# Fitting a Nanobody to an S4 Domain Surface

The surface this nanobody covers belongs to an RNA-binding S4 domain-containing protein from Raineyella. It centres on a helix that presents a lysine and a tryptophan side by side, bordered by loops carrying acidic and hydrophobic residues.

Target sequence: MQSTSGPRTPGQDPQDTPPGAADDPISSAADEQTIKLGQFLKWANLAESGAEARELVQGGYVRVDGEVETRRGRHLHVGQQVTLAYPGEDEITVVVEDL

Starting nanobody: DVQLVESGGGVVQPGGSLRLSCVASGYTFRYLAFGWYRQAPGKEREKVAHIINERFPTYADSAKGRFTISRDESKNTVYLQMNSLRPEDTAAYYCRAFVYRTDRYYWGQGTLVTVSS

Computed backbone of the complex, before any changes:
């Protein structure tokens, strides 16, 4: 099961980008804090488990800065907005702060 | 490991107030997300409130308008202010922390709240 709307997923292409072999400029950026979308949903208590986080994200119920995101591994930065739009419930938006 | 110690429970009359405290140690406080949960005898544990910072508290329907969760980083403490208490609020109250870097939940031992006339 592979999310492929961006087909160049770094670190998992065995031919082009071996895992952990190169420094990721984003991961080495000074003073920038990030959290992955799936972790953020649990951090903000919008999901109670990794399985629930996966279902919400892959089901298209989660937006980042207004755009649907289906990758749990999407890195979030301080200031971004995460919206949960679960059917039958009011939308909730939480800003990524204090990472 | 994160350790959580709750306090502030007790016996109170209906309509009264209590403030629960949860002191966290063993990890940097700002990297913890906190919730309060409760379990009445014979019932499943249920969420009461959650907070990731002072701007984003959330509440279960049973708590809205009566309970307030807050945090004080200088004291490594999360609070649950409970007002207008009712007999159905009688339960053991538990603090929970989540550490996103290790993907782990931690629970306190709980503090008892009894609301009776």
């Amino acid at each position: 099961m592979q999310s492929t709307s961006g087909p160049r997923t770094p670190g998992q292409d065995p031919q082009d980008t071996p895992p952990g072999a190169a420094d990721d400029p984003i991961s080495s950026a000074a003073d920038e804090q990030t959290i992955k979308l799936g972790q953020f949903l649990k951090w903000a208590n919008l999901a109670e488990s990794g399985a629930e986080a996966r279902e919400l994200v892959q089901g298209g119920y989660v937006r980042v800065d207004g755009e649907v995101e289906t990758r749990r591994g999407r890195h979030l930065h301080v200031g971004q907005q995460v919206t949960l739009a679960y059917p039958g419930e009011d939308e909730i938006t939480v800003v990524v702060e204090d990472l | 490991d994160v350790q959580l110690v709750e306090s502030g429970g007790g016996v109170v009359q209906p309509g009264g107030s209590l403030r629960l405290s949860c002191v966290a140690s063993g990890y940097t406080f700002r990297y913890l997300a906190f919730g309060w949960y409760r379990q009445a005898p014979g019932k499943e544990r249920e969420k009461v409130a959650h907070i990731i910072n002072e701007r984003f508290p959330t509440y279960a329907d049973s708590a809205k308008g009566r309970f307030t969760i807050s945090r004080d980083e200088s004291k490594n403490t999360v609070y649950l202010q409970m007002n207008s208490l009712r007999p159905e609020d009688t339960a053991a109250y538990y603090c929970r922390a989540f550490v996103y870097r290790t993907d782990r939940y931690y629970w306190g031992q709980g503090t008892l709240v009894t609301v009776s006339s």

Every structure and binding effect described here is predicted by computation, not measured. Residues are numbered sequentially along each chain, without an antibody numbering scheme. Each candidate carries one mutation in the parent, meaning the best binder so far.

## 1. Aspartate 103 to phenylalanine

Mutating aspartate 103 to phenylalanine in CDR3 is expected to reduce affinity. The aspartate forms a salt bridge with target Lys42, which an uncharged ring cannot replace. That loss may be why the candidate cannot be placed reliably on the target. The starting design remains the parent.

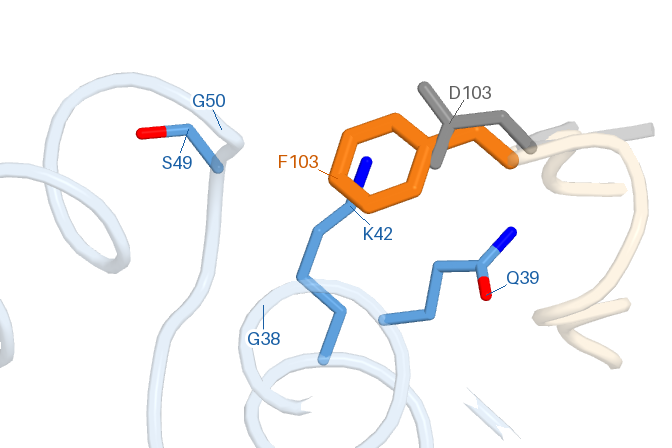
Aspartate 103 to phenylalanine near target Gln39 and Lys42, with the old side chain gray, the new one orange and target residues blue. Each close-up shows one of several predicted models, with close polar atoms joined by dashes; only those that persist from model to model count as bonds in the text.

## 2. Threonine 58 to valine

Changing threonine 58 to valine in CDR2 makes the nanobody less likely to bind, by the model. Threonine has no lasting contact with the target, yet exchanging its hydroxyl for a methyl leaves the binding orientation uncertain. The contacts do not explain this, and threonine stays.

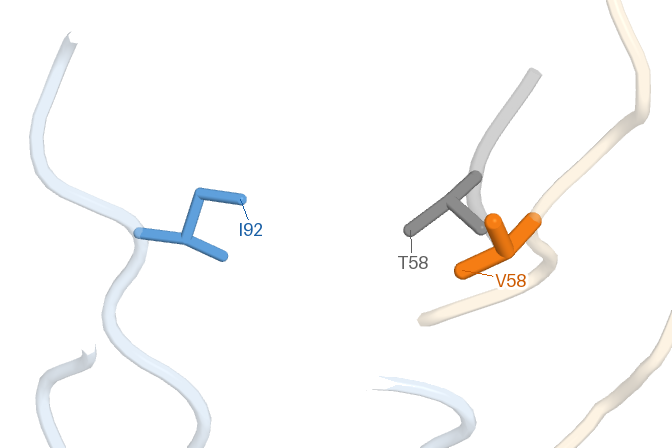
Threonine 58 to valine, with target Ile92.

## 3. Isoleucine 52 to valine

Shortening isoleucine 52 to valine in CDR2 is expected to leave affinity about the same. Isoleucine rests against target Trp43 and Ala44, whereas valine reaches only Trp43. The binder shifts, and its Phe56 loses contact with target Glu97. These losses appear tolerable but bring no gain, so the parent stands.

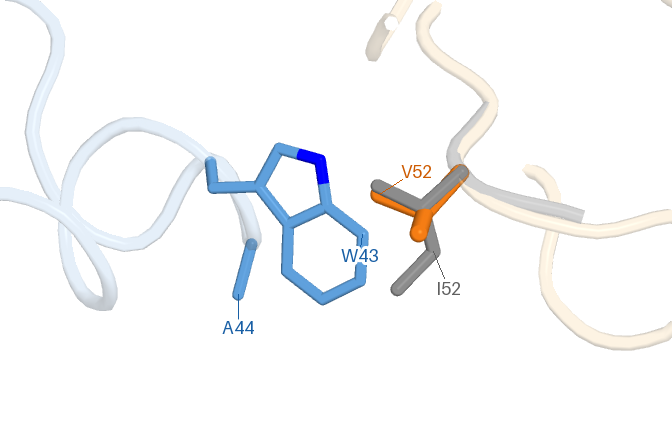
Isoleucine 52 to valine, with target Trp43 and Ala44.

## 4. Phenylalanine 56 to asparagine

The CDR2 mutation of phenylalanine 56 to asparagine is expected to enhance affinity greatly. The ring lies against target Glu97, while asparagine only grazes it. A hydrophobic ring is a poor neighbour for a carboxylate, so a smaller, polar group may help by leaving the charge better hydrated. This candidate becomes the parent.

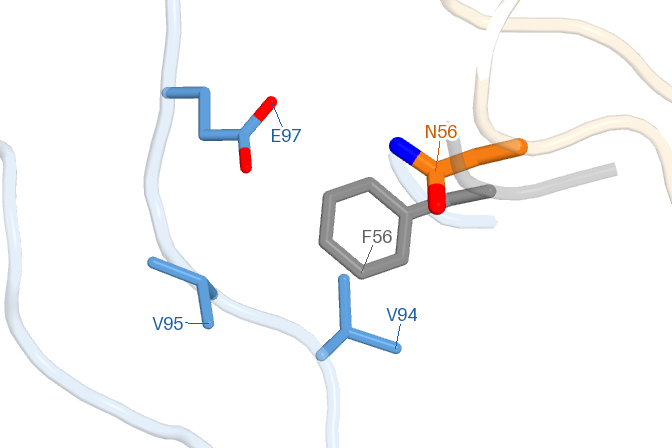
Phenylalanine 56 to asparagine, with target Val94, Val95 and Glu97.

## 5. Tyrosine 105 to glutamine

Converting tyrosine 105 to glutamine in CDR3 makes binding less likely, by the model. Tyrosine leans on target Lys42, but glutamine finds no consistent partner. As the binder moves, its Tyr31 meets target Leu99, and its Arg101 contacts target Gln33 and hydrogen bonds to that residue's backbone. However, binder Tyr37 stops packing against target Glu48, and binder Tyr100 loses its backbone hydrogen bond to target Gln39. The losses seem to outweigh the gains, and tyrosine is retained.

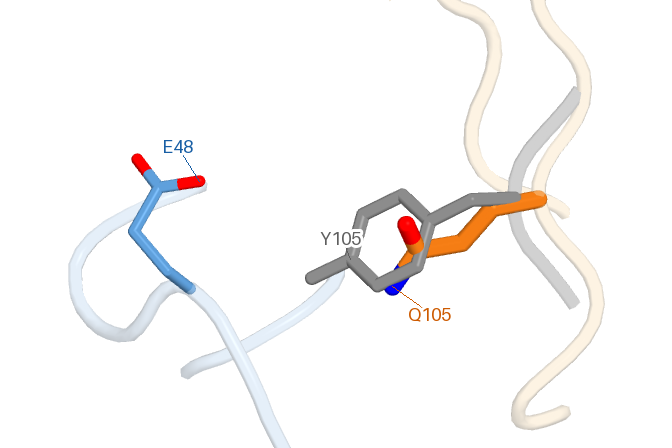
Tyrosine 105 to glutamine, with target Glu48.

## 6. Arginine 96 to asparagine

Mutating arginine 96 to asparagine in CDR3 is expected to reduce affinity sharply. Arginine forms a salt bridge with target Glu48, while the shorter, neutral asparagine has no stable contact. Binder Tyr37, in the framework, also loses its hydrogen bond to that glutamate, suggesting that arginine and tyrosine hold it together. The mutation is dropped.

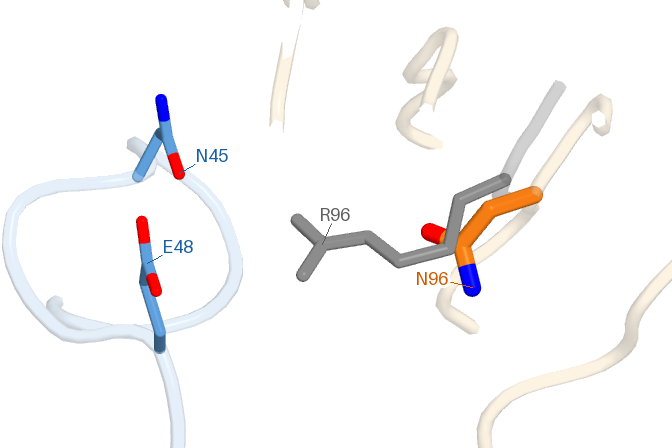
Arginine 96 to asparagine, with target Asn45 and Glu48.

## 7. Isoleucine 52 to leucine

With isoleucine 52 changed to leucine, the nanobody is more likely to bind, by the model. Both side chains sit against target Trp43 and Ala44, although the binder's placement shifts. Leucine has the same size but branches farther from the backbone, which may fit this end of the helix better. Leu52 joins Asn56 in the new parent.

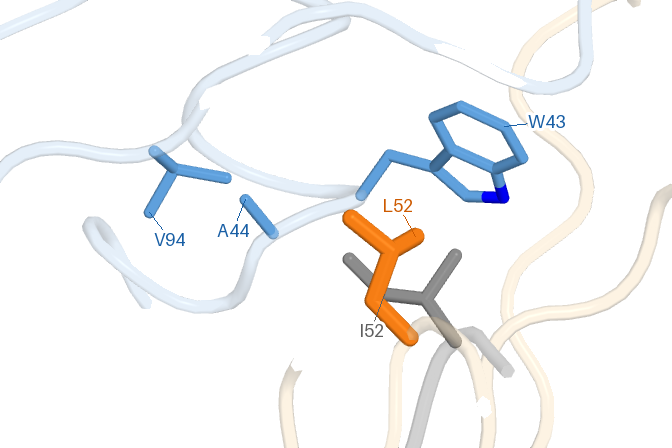
Isoleucine 52 to leucine, with target Trp43, Ala44 and Val94.

## 8. Leucine 32 to glutamate

In CDR1, changing leucine 32 to glutamate is expected to reduce affinity greatly. Leucine only brushes target Trp43, yet glutamate yields no dependable arrangement of the complex. So light a contact hardly explains the result; the charge may instead disturb the loop or be repelled by this acidic target. The parent is unchanged.

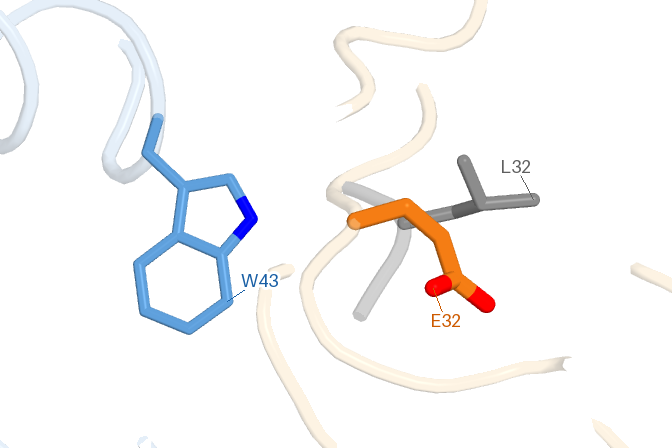
Leucine 32 to glutamate, with target Trp43.

## 9. Phenylalanine 98 to glutamine

Mutating phenylalanine 98 to glutamine in CDR3 makes binding far less likely, by the model. The ring covers target Lys42 and Trp43, and without it the binder's position is unresolved. A flexible amide is probably a poor substitute for a broad nonpolar face against the lysine's carbon chain and the tryptophan's indole. Phenylalanine stays.

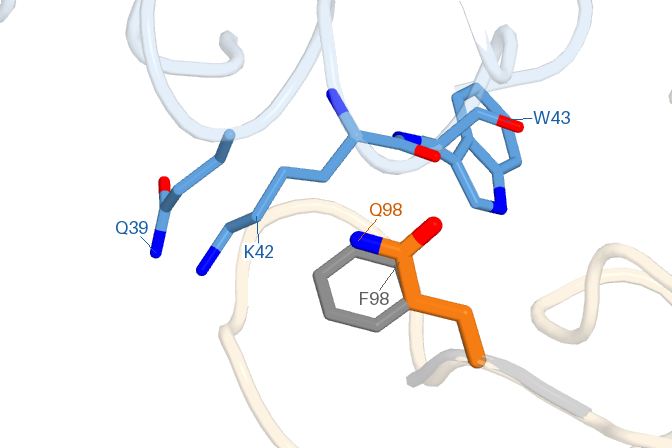
Phenylalanine 98 to glutamine, with target Gln39, Lys42 and Trp43.

## 10. Arginine 101 to lysine

Changing arginine 101 to lysine in CDR3 is expected to enhance affinity. Both residues are positively charged and make only glancing contact with target Gln33, so the contacts offer no clear reason for the gain. Lys101 is carried forward in the new parent.

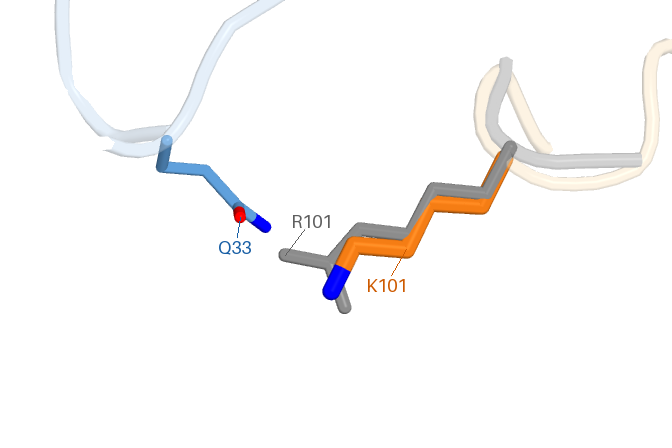
Arginine 101 to lysine, with target Gln33.

## 11. Tyrosine 100 to glutamine

The CDR3 mutation of tyrosine 100 to glutamine is expected to reduce affinity severely. Tyrosine nestles among target Ile35, Trp43 and Leu99, while its backbone hydrogen bonds to target Gln39. The candidate cannot be positioned with any certainty. Because glutamine could offer the same backbone bond, the missing ring is the likelier cause. The parent keeps tyrosine.

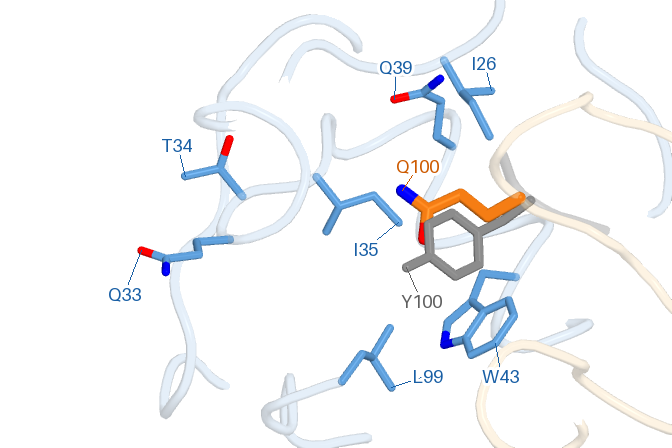
Tyrosine 100 to glutamine, with target Ile35, Gln39, Trp43 and Leu99.

## 12. Aspartate 103 to asparagine

With aspartate 103 changed to asparagine, the nanobody is far less likely to bind, by the model. Asparagine keeps roughly the same shape but cannot form the salt bridge to target Lys42, and no well-defined complex emerges. Together with the phenylalanine result, this points to negative charge as the useful feature. Aspartate remains.

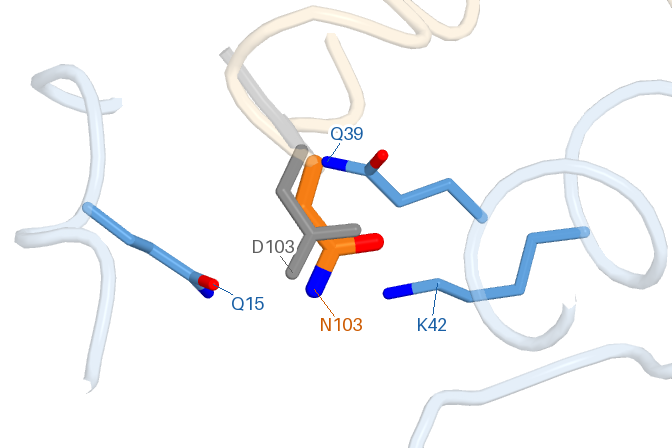
Aspartate 103 to asparagine, with target Gln39 and Lys42.

## 13. Alanine 33 to serine

Mutating alanine 33 to serine in CDR1 is expected to enhance affinity. Serine preserves alanine's packing against target Trp43 and adds a hydrogen bond to that residue's backbone. Binder Tyr31 also gains a backbone hydrogen bond to the same tryptophan. The hydroxyl appears to add polar contact without crowding, and this candidate becomes the parent.

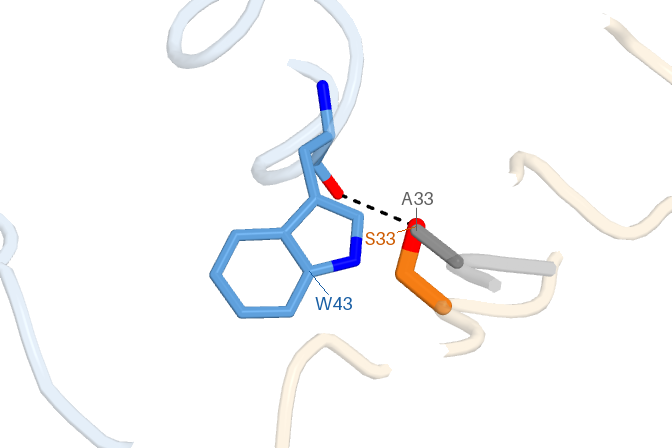
Alanine 33 to serine, with target Trp43.

## 14. Leucine 32 to isoleucine

Changing leucine 32 to isoleucine leaves the nanobody about as likely to bind, by the model. Either residue just skims target Trp43. Set beside the glutamate result, this suggests that nonpolar character matters more here than branching. The parent retains leucine.

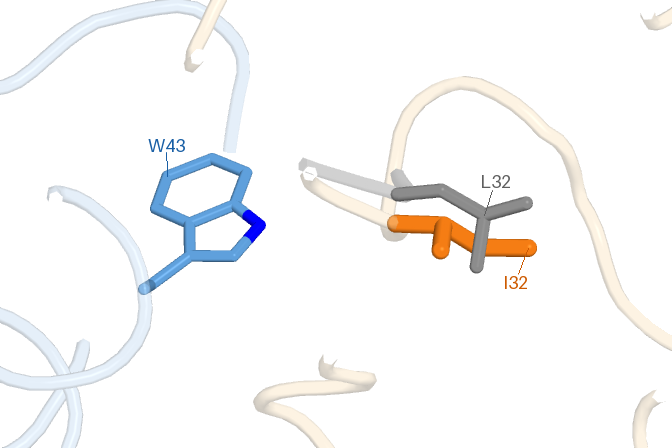
Leucine 32 to isoleucine, with target Trp43.

## 15. Tyrosine 106 to phenylalanine

In CDR3, converting tyrosine 106 to phenylalanine is expected to make little difference to affinity. Neither ring engages the target persistently, so the hydroxyl probably contributes little to the interface. The mutation is not adopted.

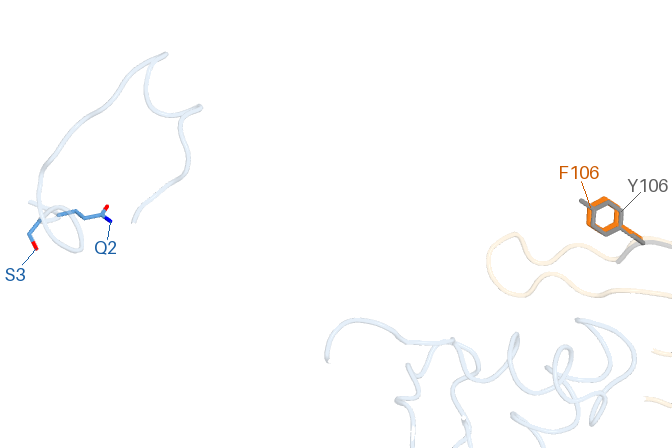
Tyrosine 106 to phenylalanine, with target Gln2 and Ser3.

## 16. Tyrosine 105 to lysine

Mutating tyrosine 105 to lysine is expected to reduce affinity. Lysine keeps the parent's hydrogen bond to the backbone of target Glu48 but loses the packing against target Lys42. The binder shifts, and its Tyr37 trades packing against target Glu48 for a hydrogen bond to target Asn45, while its Lys47 moves its hydrogen bond to that asparagine's backbone. Binder Leu52 reaches target Phe40, and binder Tyr31 loses its backbone bond to target Trp43. As with glutamine, losing the ring may unsettle the interface. Tyrosine stays.

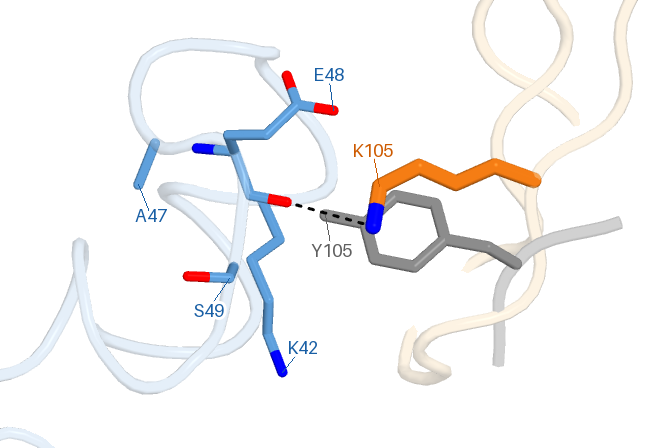
Tyrosine 105 to lysine, with target Lys42 and Glu48.

## 17. Serine 33 to leucine

Changing serine 33 to leucine makes binding far less likely, by the model. Serine fits against target Trp43 and hydrogen bonds to its backbone, whereas leucine gives no trustworthy binding geometry. Alanine also lacks the hydroxyl yet maintains contact, so excess bulk is the probable cause. Serine is kept.

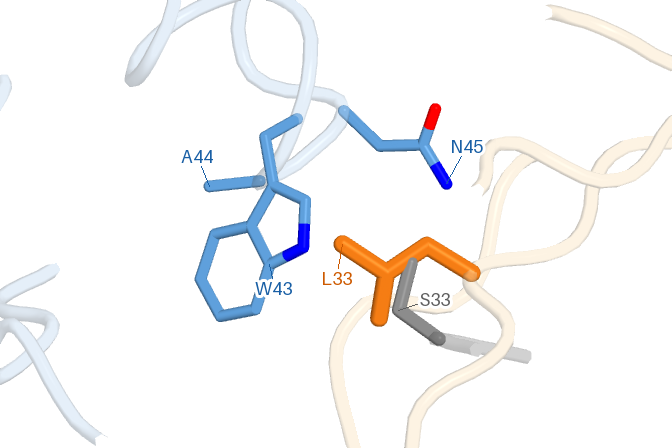
Serine 33 to leucine, with target Trp43, Ala44 and Asn45.

## The resulting design

The best design is candidate 13: DVQLVESGGGVVQPGGSLRLSCVASGYTFRYLSFGWYRQAPGKEREKVAHILNERNPTYADSAKGRFTISRDESKNTVYLQMNSLRPEDTAAYYCRAFVYKTDRYYWGQGTLVTVSS

It combines alanine 33 to serine, isoleucine 52 to leucine, phenylalanine 56 to asparagine and arginine 101 to lysine. By the model, it is far more likely to bind than the starting nanobody, and its interface is predicted with confidence.

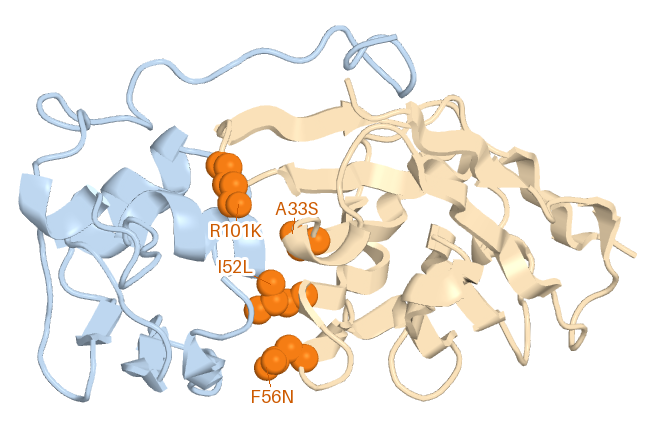
The final complex, with the target pale blue, the binder pale orange and side chains that differ from the start as orange spheres.

## What this target wants from a binder

The predictions favor aromatic side chains over the target's helix. Binder Phe98 covers target Lys42 and Trp43, binder Tyr100 lies among target Ile35, Trp43 and Leu99, and binder Tyr105 flanks target Lys42. They also favor complementary charges, pairing binder Asp103 with target Lys42 and binder Arg96 with target Glu48.

Around this core, the preferred binder residues are a small hydrogen-bonding serine at 33, leucine at 52, an aliphatic residue at 32, polar asparagine at 56 and, for unclear reasons, lysine at 101. Binder Tyr31, Tyr37, Lys47 and His50 supply further hydrogen bonds, and binder Arg55 forms salt bridges with target Glu97 and Asp98, although no candidate tests these positions.

In the binder, the predictions argue against replacing the rings at 98, 100 or 105 with flexible polar chains, neutralizing 96 or 103, and placing bulk at 33, a negative charge at 32 or valine at 58.